Scientist: How does a small helical binder grip a surface that mixes charged side chains with prolines and aromatic rings? Our target is the bacterial Tle cognate immunity protein 4 C-terminal domain-containing protein.

Target sequence: MNEGWQHDDYLIVFTQQESVAAMSAYRFDHYLPGYTLLGLKNWDDFIVINASGVMLTVPTVPLDGSYAAPFELPAQISLEADPRFSGKIKWQLKPLAFGGDPTDDTNLAWISHEQHAELVVWWNAQYKSAKAQPSNS

Starting minibinder: MSESERREARGEIKKVFRQYLIQFPGDHEEIARQALSYARRYADRFSEEDAEEVAEIYEEIKDKYEEVLAEGGDPFVYLSQ

A model of the two together, with the target as the first chain:
Amino acid sequence: MNEGWQHDDYLIVFTQQESVAAMSAYRFDHYLPGYTLLGLKNWDDFIVINASGVMLTVPTVPLDGSYAAPFELPAQISLEADPRFSGKIKWQLKPLAFGGDPTDDTNLAWISHEQHAELVVWWNAQYKSAKAQPSNS
Amino acid sequence: MSESERREARGEIKKVFRQYLIQFPGDHEEIARQALSYARRYADRFSEEDAEEVAEIYEEIKDKYEEVLAEGGDPFVYLSQ
């Protein structure tokens, strides 16, 4: 993978092989069928291509296409490396979408890609369960 | 504040606006109030001078958020930039 700063954004860009593995780990077949995973933007958003070929971001939690936003990667990507963040993902232990307190330093961890996929899948299952109840839509 | 600190503050405040949009859809005054409360707590980690820069960042984001709403746009798209 290639990762680092592009202007104000920290990007993690997967190889094609990494994308296939990550899509399986994040359960894209379930949460975003027809989408292709390209990477992560600022640890909180997936960079994706939708079924129509449009490049977008979607939050990792909640992983819901209704929260998609336009995004473009340049044809040639030159990322400024930052050893502080290499191989890690910034994670709110209780995600902000569930009322996690972003000012609480004990609610922040830097985790592996594998741990991130497990937590993202778990919290998106909670999100789908909560969204199925009428008071949460 | 350093450029890195300003970037982080902007990102964090936008995330909170996005969170409250999900939790309180359509209640834009409440969203702005909650985001202000967060921005004030976030600023407590800084000196008085830097805390004023955080407040300015909050106001810039709030103003753009309201501008997007007034134009009939989707503030979530702005907040995801």
């Amino acid at each position: 993978m290639n990762e680092g700063w592009q202007h104000d954004d920290y990007l993690i860009v997967f190889t094609q092989q990494e994308s296939v593995a990550a899509m399986s780990a994040y359960r894209f077949d379930h949460y975003l069928p027809g989408y292709t995973l390209l990477g992560l933007k600022n640890w909180d958003d997936f960079i994706v291509i939708n079924a129509s070929g449009v490049m977008l971001t979607v939050p990792t939690v909640p992983l819901d296409g209704s929260y998609a936003a336009p995004f473009e990667l340049p044809a040639q990507i030159s990322l400024e490396a930052d050893p502080r963040f290499s191989g890690k993902i910034k994670w709110q232990l209780k995600p902000l979408a569930f009322g996690g307190d972003p000012t609480d330093d004990t609610n922040l961890a830097w985790i592996s890609h594998e741990q991130h996929a497990e937590l993202v899948v778990w919290w998106n299952a909670q999100y789908k369960s909560a969204k199925a109840q009428p008071s949460n839509s | 504040m350093s450029e890195s600190e300003r970037r982080e503050a902007r990102g964090e405040i936008k995330k909170v606006f996005r969170q409250y949009l999900i939790q309180f859809p359509g209640d834009h005054e409440e969203i702005a109030r909650q985001a202000l409360s967060y921005a004030r707590r976030y600023a407590d980690r800084f000196s008085e001078e830097d805390a004023e820069e955080v407040a300015e960042i909050y106001e810039e984001i709030k103003d753009k958020y309201e501008e997007v709403l007034a134009e009939g746009g989707d503030p979530f798209v702005y907040l995801s930039q």

Colleague: It has to pair charges while covering the nonpolar patches. All structures and binding changes here come from computational modelling, and none is measured.

Scientist: What happens with the binder mutations Glu12 to Asp in helix 1 and Arg41 to Ala in helix 2?

Colleague: Predicted binding is stronger. Asp12 keeps the salt bridge to target Lys90. Ala41 still touches target Thr103 but gives up arginine's hydrogen bond there and its salt bridge to target Asp101. Binder Arg7 also switches salt bridges, from target Asp8 to Glu80. Neither mutation can be credited alone, and both enter the parent sequence.

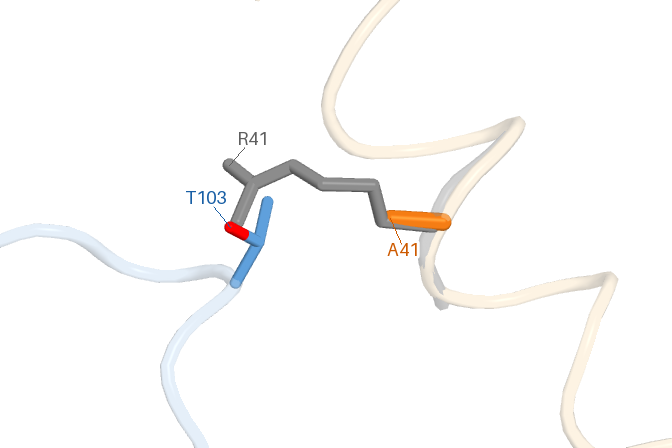
Arg41 to Ala near target Thr103, with the old binder overlaid on the new pose (old side chain gray, new orange, target blue). These views use one predicted model apiece and draw its polar contacts as dashes; the text goes by what most predictions agree on, which may be fewer bonds.

Scientist: And Asp12 to Asn, with Ser80 to Val in helix 4?

Colleague: Predicted affinity decreases sharply, and the candidate cannot be placed reliably. Asn lacks the charge that pairs with target Lys90, while branched Val may disturb binder residue 80's backbone hydrogen bond to target Lys41.

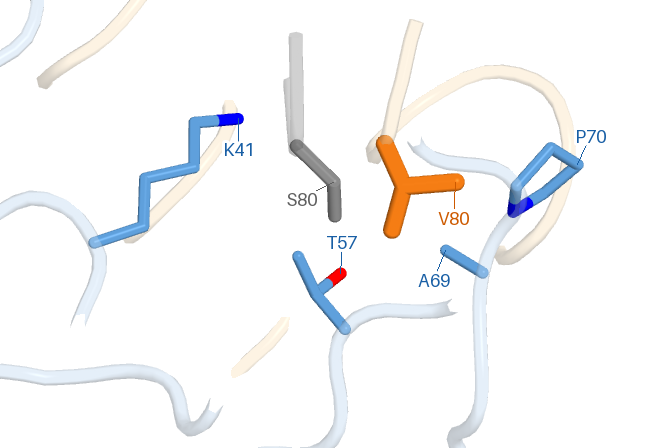
Ser80 to Val beside target Lys41, Thr57, Ala69 and Pro70.

Scientist: What about Ser4 to Ala and Glu5 to Gln, early in helix 1?

Colleague: Predicted binding is weaker. Ala4 has no hydroxyl to maintain serine's hydrogen bond with target Arg84, and Gln5 loses glutamate's faint contact with it. That arginine may prefer polar or acidic neighbours.

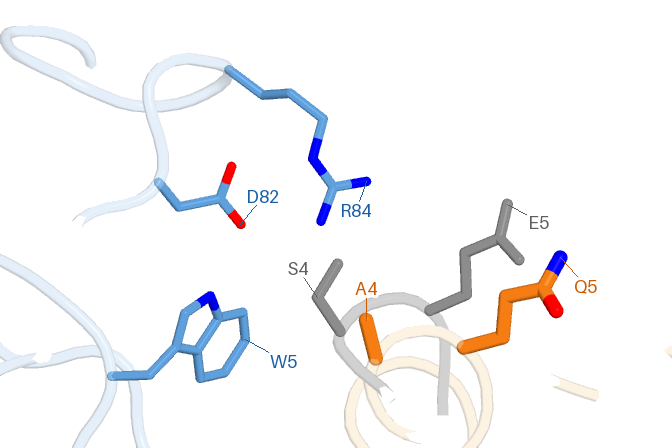
Ser4 to Ala and Glu5 to Gln near target Trp5, Asp82 and Arg84.

Scientist: Suppose Arg45 goes to Lys in helix 2, and Phe76 to Tyr in helix 4?

Colleague: Predicted affinity increases, so both are carried forward. Lys45 preserves the salt bridge to target Asp105. Tyr76 rests against target Tyr67 as Phe did and adds a hydrogen bond to its backbone, a plausible but unisolated source of the gain.

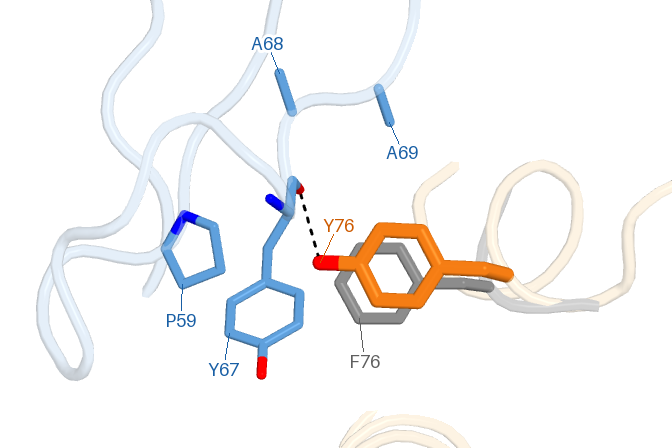
Phe76 to Tyr beside target Pro59, Tyr67, Ala68 and Ala69.

Scientist: How does Val16 to Leu in helix 1 fare with Ser80 to Ala?

Colleague: Predicted binding is much weaker, with no dependable binding arrangement. Leu may fit poorly where Val meets target Pro102. Alternatively, serine itself may matter at binder position 80, although its hydrogen bond uses the backbone.

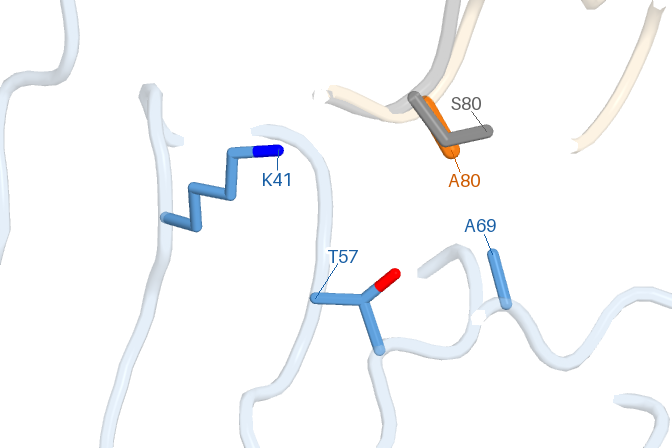
Ser80 to Ala near target Lys41, Thr57 and Ala69.

Scientist: What of Glu5 to Asp with Arg7 to Gly?

Colleague: There is a large decrease in predicted affinity. Asp5 gains a salt bridge to target Arg84, but binder Glu8 loses its own. Arg7 lay against target Trp5, His7 and Asp8, bonding to the His7 backbone and Glu80, whereas Gly merely grazes Trp5 and Asp8. Losing that side chain probably dominates, and glycine may also loosen the helix.

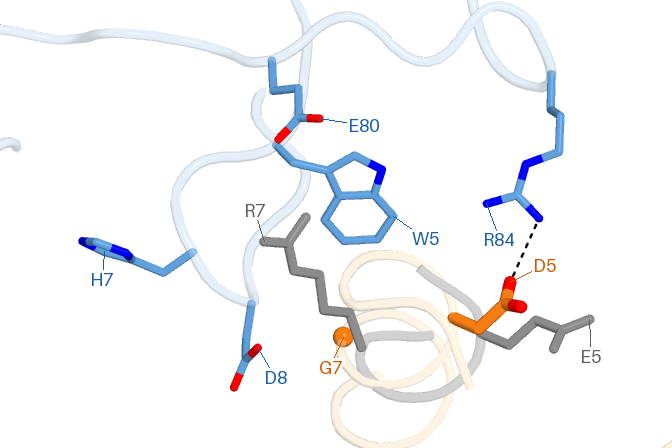
Arg7 to Gly and Glu5 to Asp among target Trp5, His7, Asp8, Glu80 and Arg84.

Scientist: And Val16 to Arg with Ile22 to Met, both in helix 1?

Colleague: This candidate's predicted binding is weaker. Arg16 still meets target Pro102, and Met22 reaches target Pro62 as well as Tyr67. However, binder Glu8 loses its salt bridge to target Lys90, perhaps because the longer side chains shift the helix.

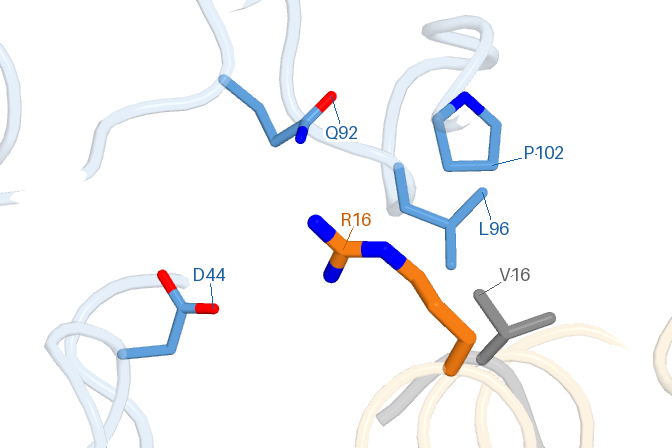
Val16 to Arg near target Asp44, Gln92, Leu96 and Pro102.

Scientist: What do Lys45 to Ser and Tyr76 to Ile do?

Colleague: Predicted affinity decreases steeply, and the complex has no trustworthy geometry. Ser cannot form a salt bridge with target Asp105, and Ile lacks the ring and hydroxyl that suit target Tyr67. Either loss could be responsible.

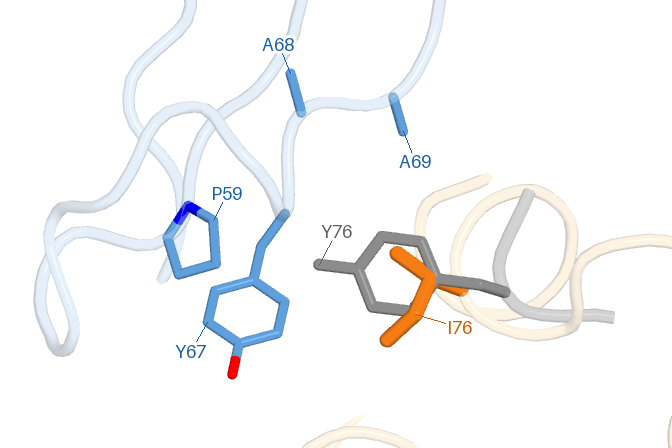
Tyr76 to Ile beside target Pro59, Tyr67, Ala68 and Ala69.

Scientist: How about Gly11 to Ala in helix 1?

Colleague: It makes predicted binding stronger and joins the parent sequence. Glycine had no stable partner, while alanine's methyl group settles against target Asn42. Binder Arg7 also regains its salt bridge to target Asp8. Alanine probably fills a small gap and steadies the helix.

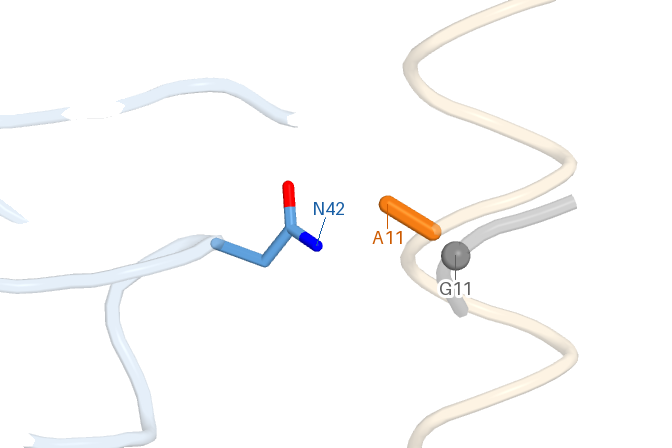
Gly11 to Ala next to target Asn42.

Scientist: And Gln81 to Tyr, at the binder's tail?

Colleague: Predicted affinity decreases. Gln only skims target Asp9, Lys41 and Pro70, and Tyr extends that loose contact to Phe71 and Glu72 without a firm grip. Binder Arg7 fits less closely against target Asp8, but the contacts offer no clear cause.

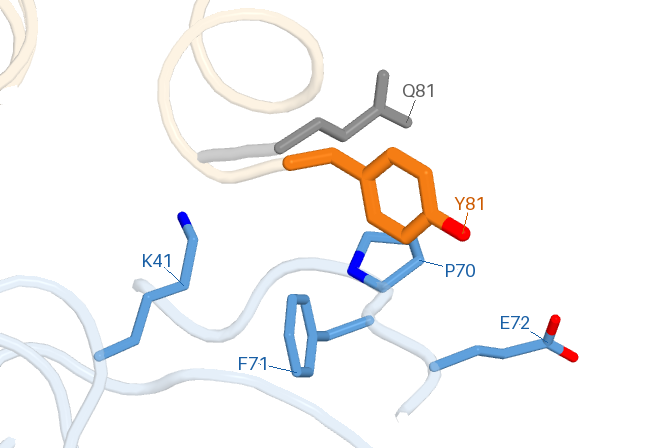
Gln81 to Tyr near target Lys41, Pro70, Phe71 and Glu72.

Scientist: What does Lys15 to Arg do in helix 1?

Colleague: Predicted binding is about the same, so Lys stays. Arg still lies against target Asp44 but without the salt bridge, suggesting that this charge pair contributes little.

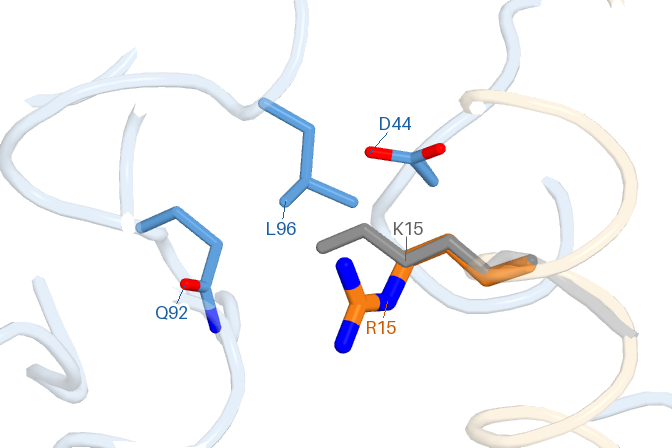
Lys15 to Arg near target Asp44, Gln92 and Leu96.

Scientist: And Arg7 to Ile with Arg10 to Glu, along the same helix?

Colleague: Predicted binding is far weaker, and where the binder sits becomes uncertain. Both arginines formed salt bridges with target Asp8, and Arg7 another with target Glu80. Ile can make neither, and Glu10 would probably repel this acidic patch.

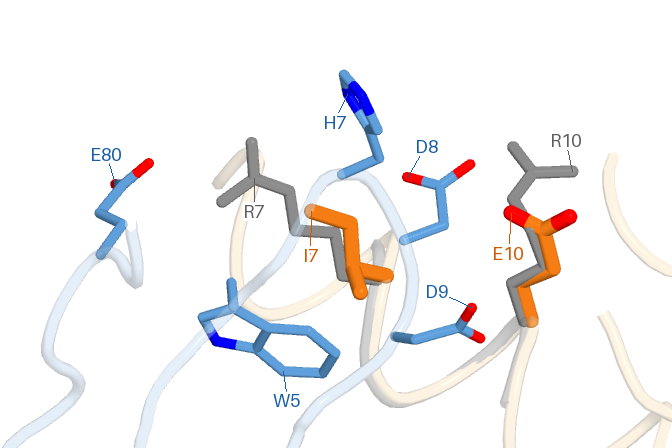
Arg7 to Ile and Arg10 to Glu, overlaid on the parent's pose, near target Trp5, His7, Asp8, Asp9 and Glu80.

Scientist: What about Arg7 to Lys?

Colleague: Predicted affinity is essentially unchanged, and the parent sequence keeps Arg. Lys loses the salt bridge to target Asp8 but retains the bonds to target Glu80 and the His7 backbone, and still lies along Trp5. A long, positive side chain seems sufficient.

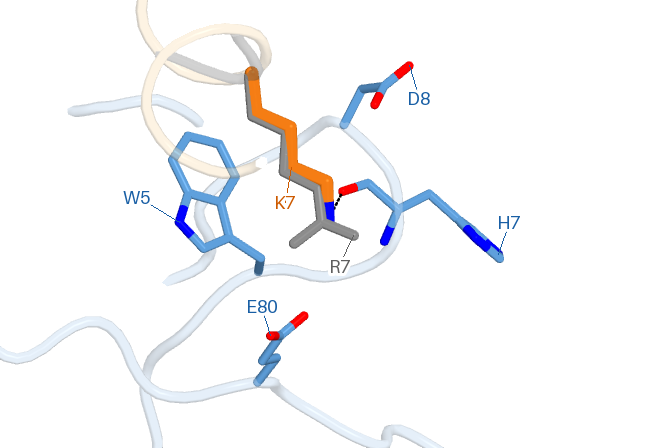
Arg7 to Lys among target Trp5, His7, Asp8 and Glu80.

Scientist: How do Ala11 to Arg and Tyr76 to Phe compare?

Colleague: They give weaker predicted binding. Arg11 keeps target Asn42 and adds contact with target Trp5 and the Asp8 backbone, but binder Ser4 loses its hydrogen bonds to target Arg84. Phe76 touches target Pro59 and Tyr67 without the hydrogen bond to Tyr67. Crowding, the missing hydroxyl or both could explain it.

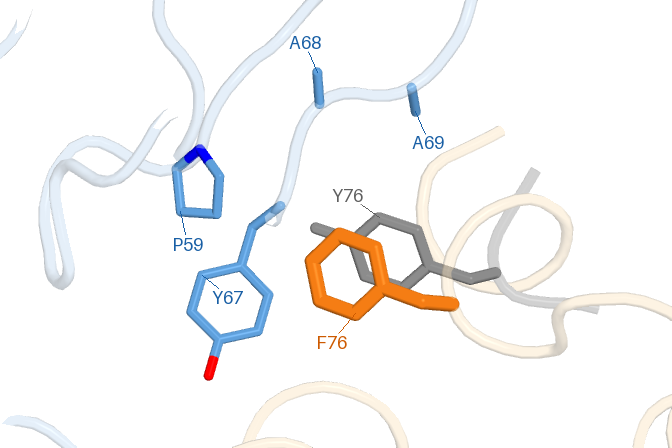
Tyr76 to Phe beside target Pro59, Tyr67, Ala68 and Ala69.

Scientist: And Lys15 to His?

Colleague: Predicted binding holds about level, so it is not adopted. His stays against target Asp44, replacing the salt bridge with a hydrogen bond. Again, that salt bridge looks dispensable.

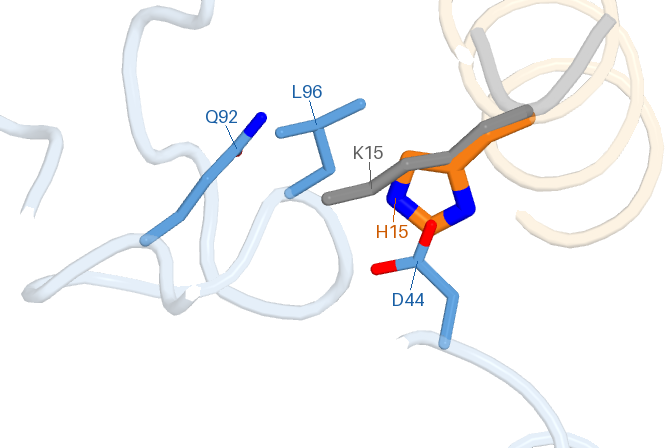
Lys15 to His near target Asp44, Gln92 and Leu96.

Scientist: What about Ser4 to Gln and Gln23 to Asn, both in helix 1?

Colleague: Predicted affinity decreases greatly. Gln4 keeps a hydrogen bond to target Arg84 but loses serine's backbone bond there and its bond to target Asp82. The shorter Asn23 loses both the hydrogen bond to target Leu96's backbone and the contact with target Ala97. Length may matter at both positions.

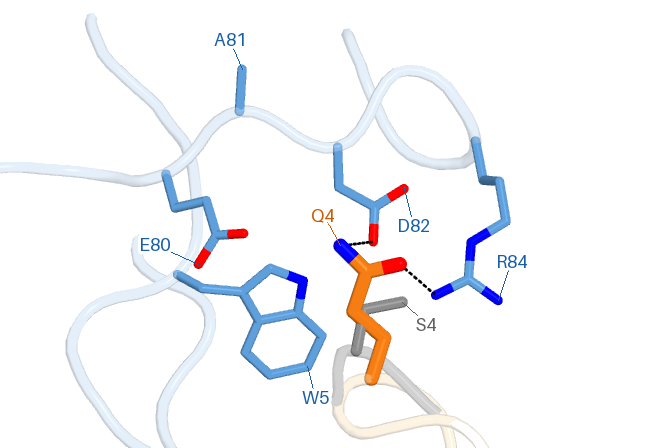
Ser4 to Gln near target Trp5, Glu80, Ala81, Asp82 and Arg84.

Scientist: Which design comes out best overall?

Colleague: The one carrying Gly11 to Ala, Glu12 to Asp, Arg41 to Ala, Arg45 to Lys and Phe76 to Tyr. Its predicted binding is much stronger than the starting design's, and its interface is confidently modelled.

Final sequence: MSESERREARADIKKVFRQYLIQFPGDHEEIARQALSYARAYADKFSEEDAEEVAEIYEEIKDKYEEVLAEGGDPYVYLSQ

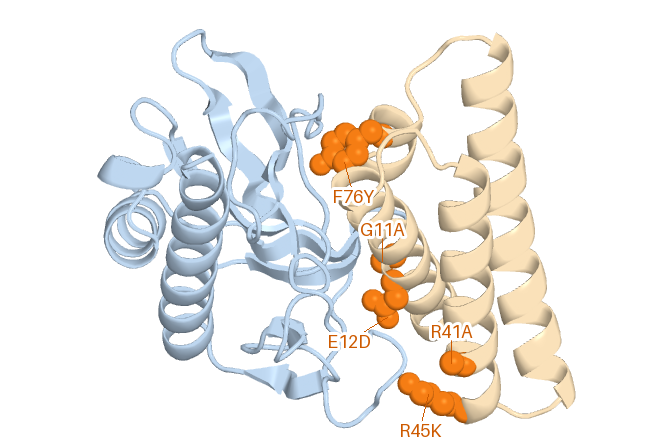
The final complex, with the target pale blue, the binder pale orange and the mutated side chains as orange spheres.

Scientist: So what does this target want from a binder?

Colleague: The predictions favor a helix 1 with long, positive side chains at 7 and 10 facing target Asp8 and Glu80, and acids at 8 and 12 facing target Arg84 and Lys90. They also favor small Ser4 and Ala11, compact Val16, and Gln23 reaching the backbone of target Leu96. Binder position 15 accepts Lys, Arg or His. Elsewhere, the favored binder residues are Ala41, Lys45 opposite target Asp105, Tyr76 against target Tyr67, and Ser80 beside target Lys41.

Most of these preferences come from paired mutations, so they remain inferences. The predictions argue against stripping away the positive charges near target Asp8, replacing binder Ser80, or adding bulk at binder positions 4, 16 and 81.